# A nanobody against a Tc1-like transposase DDE domain-containing protein

The starting design was a 125-residue nanobody whose three CDR loops lay across strands and helices of a Tc1-like transposase DDE domain-containing protein from Cystobacterineae. All structures and binding effects here are model predictions, and experiments might show something different.

Target, possibly a single domain: MLLVMDSTVLRWFPPLRAVWAPVGEQALVKITGENAKRTLWGAINPRTGRRVVMATRRGRQEDFMAFLRALRAAYPGRPLLLVLDRASCHTAQKSQRLAARLGIHLVLLPKQRSELNCMDHLWRPLKQHVSANRQYPTVEQHVDAAIQWVLGLSPQDALRKAGCLAEGFWLRDLLEKFWRLT

Starting design: QVQLQESGGGLVQAGGSLRLSCAASGRTDSIGGMGWFRQAPGKEREFVAAINWIDDYIKYVDSVKGRFTISRDNSKNTVYLEMNSLKPEDTAVYYCGARDFNRSYYLTEKNVAYWGQGTQVTVSS

Modelled complex:
Amino acid sequence: MLLVMDSTVLRWFPPLRAVWAPVGEQALVKITGENAKRTLWGAINPRTGRRVVMATRRGRQEDFMAFLRALRAAYPGRPLLLVLDRASCHTAQKSQRLAARLGIHLVLLPKQRSELNCMDHLWRPLKQHVSANRQYPTVEQHVDAAIQWVLGLSPQDALRKAGCLAEGFWLRDLLEKFWRLT
Amino acid sequence: QVQLQESGGGLVQAGGSLRLSCAASGRTDSIGGMGWFRQAPGKEREFVAAINWIDDYIKYVDSVKGRFTISRDNSKNTVYLEMNSLKPEDTAVYYCGARDFNRSYYLTEKNVAYWGQGTQVTVSS
Repeated sequence: MLLVMDSTVLRWFPPLRAVWAPVGEQALVKITGENAKRTLWGAINPRTGRRVVMATRRGRQEDFMAFLRALRAAYPGRPLLLVLDRASCHTAQKSQRLAARLGIHLVLLPKQRSELNCMDHLWRPLKQHVSANRQYPTVEQHVDAAIQWVLGLSPQDALRKAGCLAEGFWLRDLLEKFWRLT
Repeated sequence: QVQLQESGGGLVQAGGSLRLSCAASGRTDSIGGMGWFRQAPGKEREFVAAINWIDDYIKYVDSVKGRFTISRDNSKNTVYLEMNSLKPEDTAVYYCGARDFNRSYYLTEKNVAYWGQGTQVTVSS
């Protein structure tokens, strides 16, 4: 089964306020505790449009490894081919061993070719519909709204937004080669 | 399906301690977090504490900070609530809740996918 994964950062921006300060200085109110960010992990099946998403506080190797376990749980008993970008957490030996143990084959995209990642194509409309011009009381509510948006797309809408329905979609050749090799 | 089984409720005197347990069984690989809610007579159910199973992030309601400790045992798919310095105001039915990682990010009453049966905690003066 072919999957394409990517991650994005969702931020919570508390209001910035200028406060009174001596002449020649601008005092800023310290923004307390909620300069939080979260990593949203996502994978799409480019044939079916099914998505799996998971959020973590950071984008570390341990978090990537947790997402690999989540993919295994979402797709039990099947070999997985996972297309993803090059990142240190993806190439780390612990991550590679876990992927192999889980039956997940990692296919690294060429450097600086993020346009080939169809999962990445969902982040712009996500941020436009969920994040733009909106205030959330917490970063957790922002991230939860993002998860609901991704999972709430119909399979066809997800595929269209990811560019998987476009003529000449490059993963068609990879899907055909993967099928022939299995 | 996930099943949640609570234990450890009971009667305790003010200032005492109690340990609640919630064991998860079934399709536990779908669990993204677990925690505790409580409902006192005539009041709305309120959040108490949660632990995120992905990154171990812990959250408490302010009224229990410093007195209650949430923890987990991954080998047993179990979450614990250690309740110390108990007060009569802590008297309630305590519910365990679990959320799905692929449906929500953090535990709220609205995002609970699976509930336990509840266990009574009574703190006498």

Numbering is sequential along each chain and follows no antibody scheme. CDR1 touched target Ala73, while CDR2 lay against Met54 and Arg57. CDR3 stretched from target Ala70, over the strand containing Val52 and Val53, to the helix bearing Glu140 and Asp144.

## CDR2 and the Asp144 helix

The first candidate, phenylalanine in place of Tyr57 in CDR2, was predicted to be affinity-enhancing and was carried forward. Both rings rested on target Arg57. Elsewhere, binder Asn111 gained a hydrogen bond to target Asp144, and binder Asp55 lost one to the Arg57 backbone, a trade that did not clearly explain the gain.

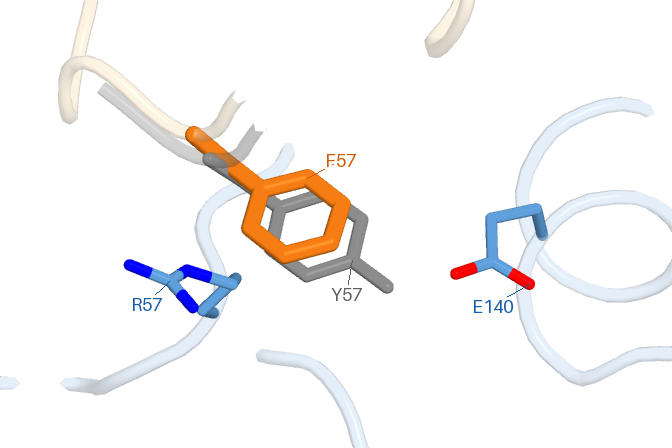
Phenylalanine (orange) in place of Tyr57 (gray), with target Arg57 and Glu140 in blue. These views use one predicted model apiece and draw its polar contacts as dashes; some don't hold up in repeat predictions, and the text doesn't count them.

Introducing serine in place of Arg103 in CDR3 raised the predicted affinity, and this edit was also kept. Either residue hydrogen-bonded to target Gln148 through its backbone, so the long side chain seemed dispensable. Binder Asp55 switched its salt bridge from target Arg57 to Arg38, binder Phe57 moved onto Glu140, and binder Phe101 shifted from Met54 to Val52. The smaller residue may have let the loops settle better.

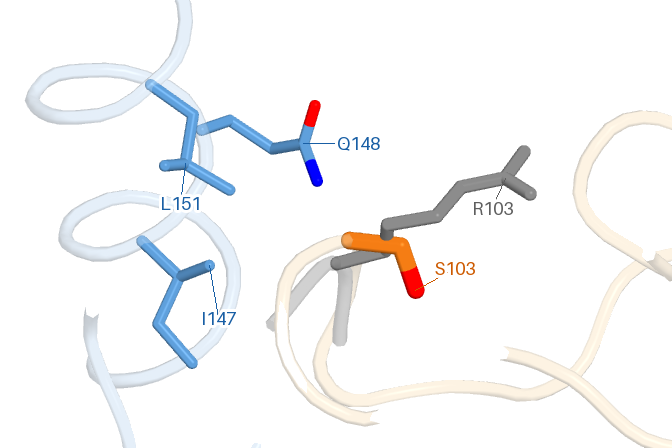
Serine in place of Arg103, with target Ile147, Gln148 and Leu151.

With lysine in place of Tyr105, computed affinity stood far below that of the best design so far. This CDR3 tyrosine had covered target Glu140, Val143, Asp144 and Ile147, with its backbone bonded to Asp144. The candidate could not be placed reliably. A flexible, charged chain was probably a poor substitute for a broad ring, even with acidic residues nearby.

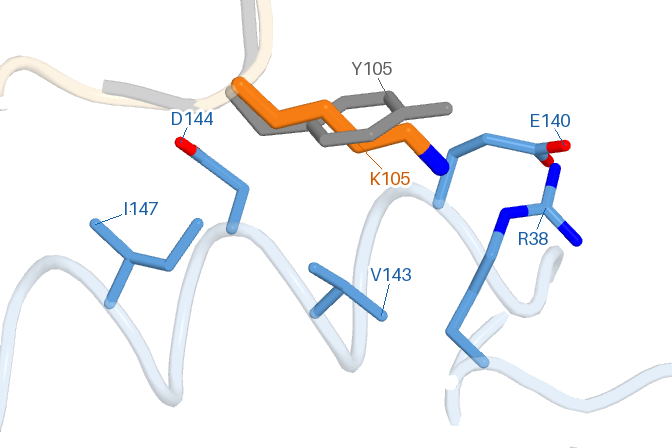
Lysine in place of Tyr105, overlaid on the earlier pose, with target Arg38, Glu140, Val143, Asp144 and Ile147.

Putting leucine in place of Phe57 was expected to make binding weaker. Leucine still met target Glu140, but the salt bridge from binder Asp55 to target Arg38 disappeared. A flat ring may have supported this part of CDR2 better than a branched chain.

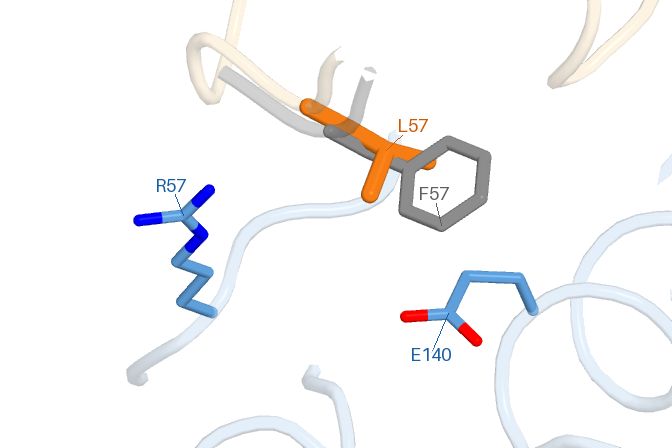
Leucine in place of Phe57, with target Arg57 and Glu140.

When glutamine in place of Asn102, arginine in place of Ser103 and serine in place of Tyr106 were modeled together, the complex was destabilized. Asn102 had hydrogen-bonded to the target backbone at Arg51 and Val53 and touched Val52 and Leu151, whereas glutamine kept only the Val52 contact. Position 103 lost its bond to target Gln148, and Ser106 gave up Gln141 while gaining hydrogen bonds to Asp144. The lost strand bonds were a plausible cause, though no edit was isolated.

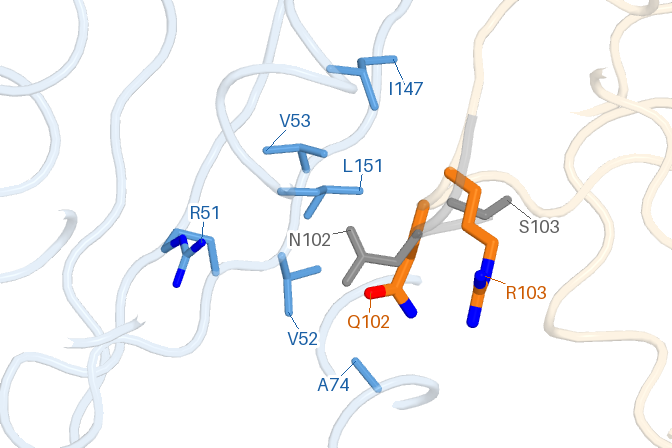
Glutamine in place of Asn102 and arginine in place of Ser103, with target Arg51, Val52, Val53, Ile147 and Leu151.

The candidate with histidine in place of Tyr105 was predicted to be strongly affinity-reducing. As with lysine, no dependable bound arrangement emerged. The smaller, more polar ring presumably could not reproduce tyrosine's coverage of the helix.

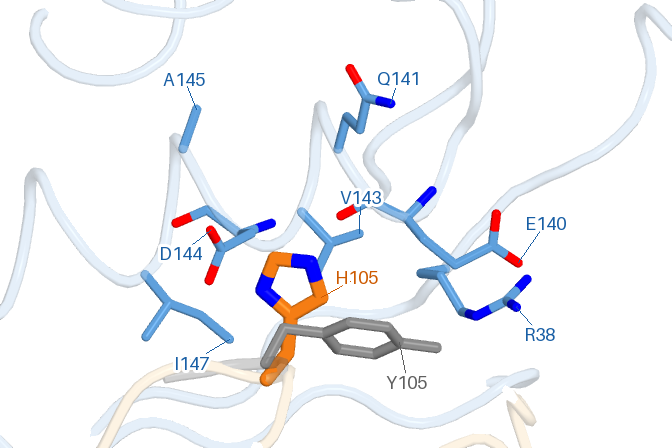
Histidine in place of Tyr105, overlaid on the earlier pose, with target Arg38, Glu140, Val143, Asp144 and Ile147.

Introducing tyrosine in place of Arg27, asparagine in place of Asp56 and asparagine in place of Ser104 sharply lowered the predicted affinity. Arg27 in CDR1 had hydrogen-bonded to the backbone of target Ala73, while Asp56 had only grazed target Arg57, and Ser104 the Asp144 helix. With no trustworthy placement for the candidate, the loss could not be traced to any one edit.

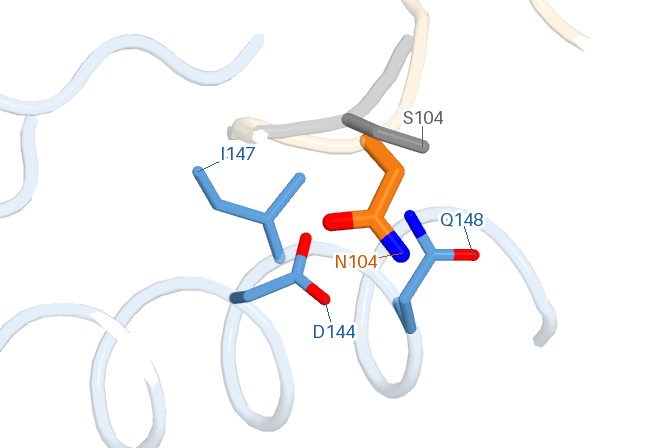
Asparagine in place of Ser104, overlaid on the earlier pose, with target Asp144, Ile147 and Gln148.

## The Val52 strand and its flanking helices

Placing asparagine in place of Phe101 in CDR3 was expected to weaken binding. The ring had rested against target Val52 and Ala70, whereas asparagine only brushed Val53 and Ala70. This nonpolar patch appeared to suit a large hydrophobic group better than a short amide.

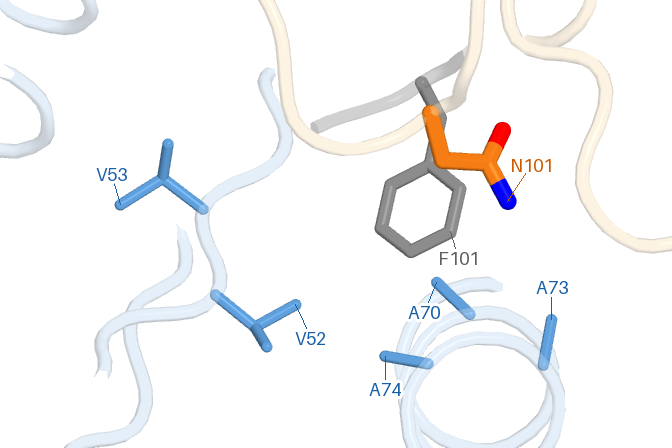
Asparagine in place of Phe101, with target Val52, Val53, Ala70, Ala73 and Ala74.

When proline in place of Phe57 was modeled, the complex was greatly destabilized. Contact with target Glu140 persisted. Binder Asp29 left target Ala73, while binder Asp55 reached Thr56 and binder Ser104 bonded to Asp144. These shifts hardly explained so large a loss, but proline's restricted backbone may have strained CDR2.

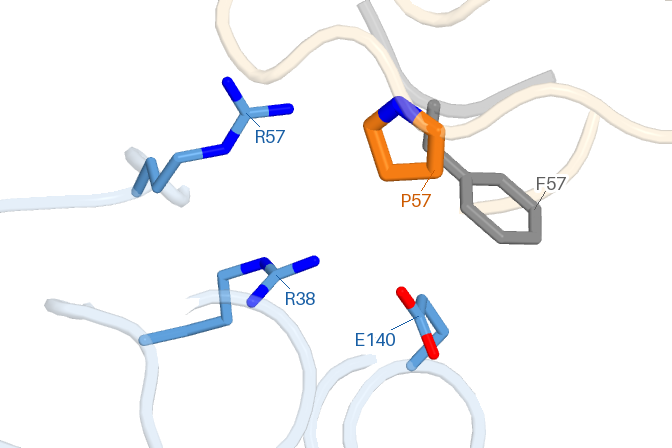
Proline in place of Phe57, with target Arg38, Arg57 and Glu140.

Glycine in place of Ser103 was classed as affinity-reducing in the predictions. The backbone bond to target Gln148 gave way to faint contact with Ile147 and Leu151. Binder Asp29 again left Ala73, although binder Phe101 reached Ala74 and binder Ser104 bonded to Asp144. Since serine had also beaten arginine, the position may have suited a small residue without glycine's flexibility.

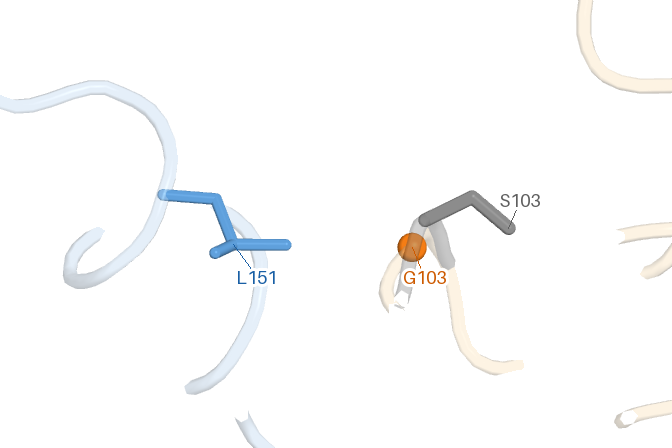
Glycine in place of Ser103, with target Leu151.

Introducing leucine in place of Asn102 greatly lowered the computed affinity. Leucine lay against target Ala74, abandoning Val52, Leu151 and the hydrogen bonds to the Arg51 and Val53 backbone. Binder Phe101 also lost Val52, and binder Asp29 lost Ala73. Leucine is near asparagine in size but lacks its amide, which suggested that the strand needed a polar partner.

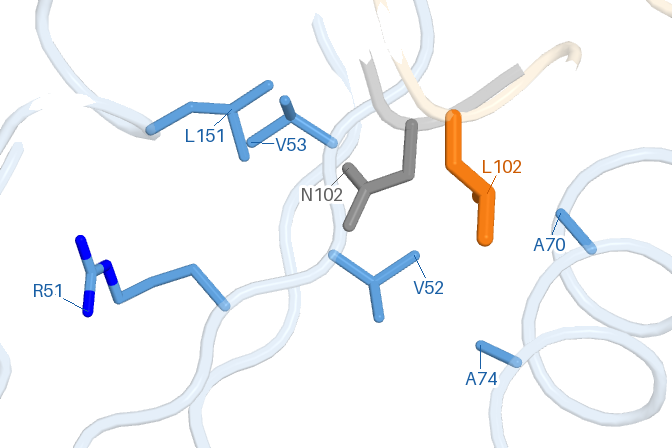
Leucine in place of Asn102, with target Arg51, Val52, Val53, Ala74 and Leu151.

## Around target Arg57, Glu140 and Asp144

With leucine in place of Trp53, tyrosine in place of Phe57 and threonine in place of Tyr106, predicted affinity stood above that of the best design so far, and all three edits were carried forward. Binder position 53 made no lasting target contact before or after, and the ring at 57 stayed on Glu140. Thr106 gave up tyrosine's contacts with target Gln141 but stayed against Glu140 and Asp144, hydrogen-bonding to Asp144 through both hydroxyl and backbone.

Binder Asp55 traded its Arg38 salt bridge for contact with target Thr56 and a bond to the Arg57 backbone. The backbone of binder Asp56 also bonded to Arg57, while binder Tyr105 lost its packing against Asp144. A short hydroxyl side chain suits a nearby carboxylate, but the gain could be credited only to the edits as a group.

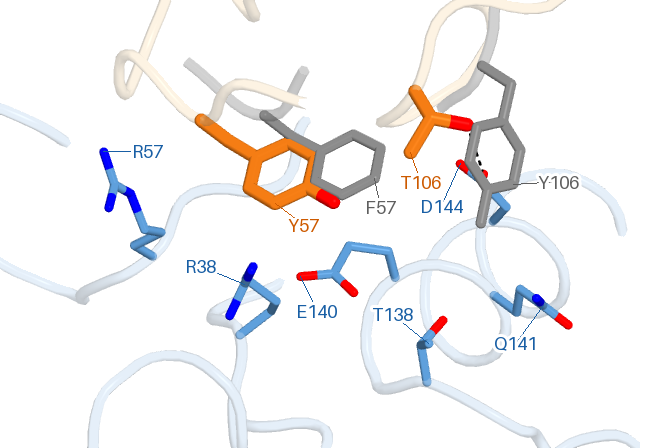
Threonine in place of Tyr106 and tyrosine in place of Phe57, with target Arg38, Arg57, Glu140, Gln141 and Asp144.

Adding asparagine in place of Asp29, tryptophan in place of Asp55 and glutamine in place of Asn102 was expected to make binding much weaker. Asn29 scarcely reached target Ala73. Trp55 stayed against target Thr56 and Arg57 without aspartate's hydrogen bond, and Gln102 bonded to the backbone of Val53 but no longer Arg51. Binder Asp56 and Tyr57 also lost their holds on Arg57 and Glu140, respectively. New packing on target Pro76 and Met54 apparently did not offset these combined losses.

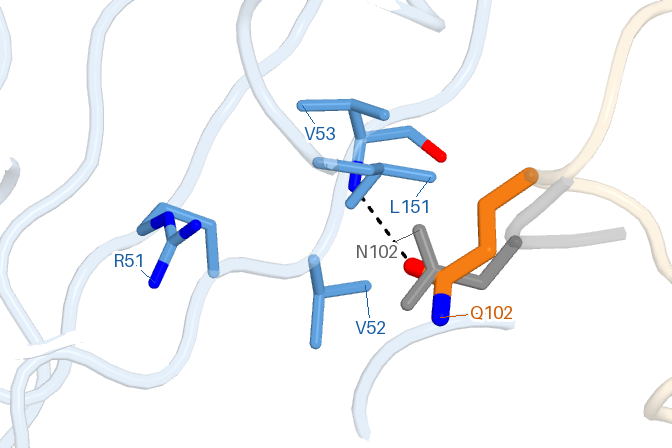
Glutamine in place of Asn102, with target Arg51, Val52, Val53 and Leu151.

When leucine in place of Asp29, arginine in place of Ser103 and arginine in place of Thr106 were modeled, the complex was destabilized. Arg106 formed a salt bridge with target Asp144, and binder Tyr57 gained a hydrogen bond to Glu140. Position 103 only skimmed target Ile147 and Leu151, before and after. However, Leu29 drew back from Ala73, binder Arg27 lost its bond there, and binder Asp56 lost its bond to Arg57. Looser CDR1 and CDR2 contacts may have outweighed the new charge pair.

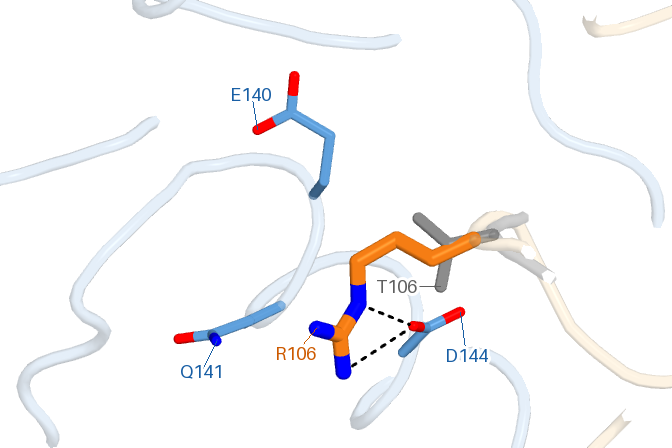
Arginine in place of Thr106, with target Glu140, Gln141 and Asp144.

The candidate with proline in place of Tyr57 was predicted to be strongly affinity-reducing. Proline sat against target Arg57 instead of Glu140, and binder Asp56 lost its backbone bond to Arg57, although binder Lys59 gained a salt bridge with Glu140. This again suggested that CDR2 accommodated proline poorly.

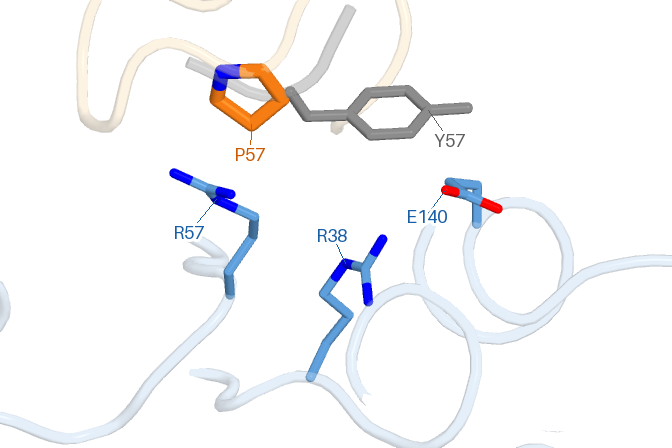
Proline in place of Tyr57, with target Arg38, Arg57 and Glu140.

Introducing valine in place of Ile54 in CDR2 kept the predicted affinity about the same, and isoleucine was retained. Both side chains leaned on target Met54, so the extra carbon seemed to add little.

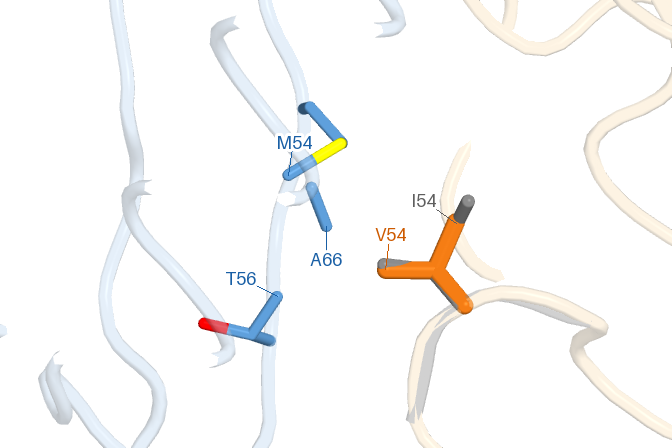
Valine in place of Ile54, with target Met54, Thr56 and Ala66.

## The whole interface

The best design overall carried leucine in place of Trp53, serine in place of Arg103 and threonine in place of Tyr106, with position 57 back at its original tyrosine. It was predicted to bind far better than the starting design, and its interface was modeled with confidence.

Final design: QVQLQESGGGLVQAGGSLRLSCAASGRTDSIGGMGWFRQAPGKEREFVAAINLIDDYIKYVDSVKGRFTISRDNSKNTVYLEMNSLKPEDTAVYYCGARDFNSSYTLTEKNVAYWGQGTQVTVSS

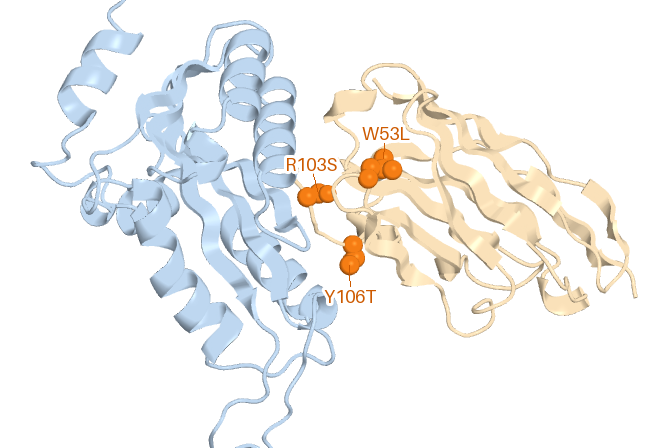
The final complex, with the target pale blue, the binder pale orange and side chains that differ from the start as orange spheres.

The predictions favored a binder anchored by CDR3. It needed a large hydrophobic side chain at 101 for target Val52 and Ala70, asparagine's short amide at 102 for the strand backbone, and tyrosine at 105 across Arg38, Ala55, Glu140 and Val143. Serine was preferred at 103. Threonine at 106 bonded to target Asp144, though it was tested only alongside other edits. In CDR2, the predictions favored an aromatic ring at 57 and accepted isoleucine or valine at 54. Binder Arg27 and Asp29 held target Ala73, and binder Asp55 and Asp56 held Arg57, but none was varied alone.

The edits to avoid, by these predictions, were lysine or histidine at 105, leucine at 102 and proline at 57, followed by asparagine at 101, leucine at 57, and glycine or arginine at 103. Glutamine at 102 was also suspect, since it lost bonding to the target strand in both combinations that included it.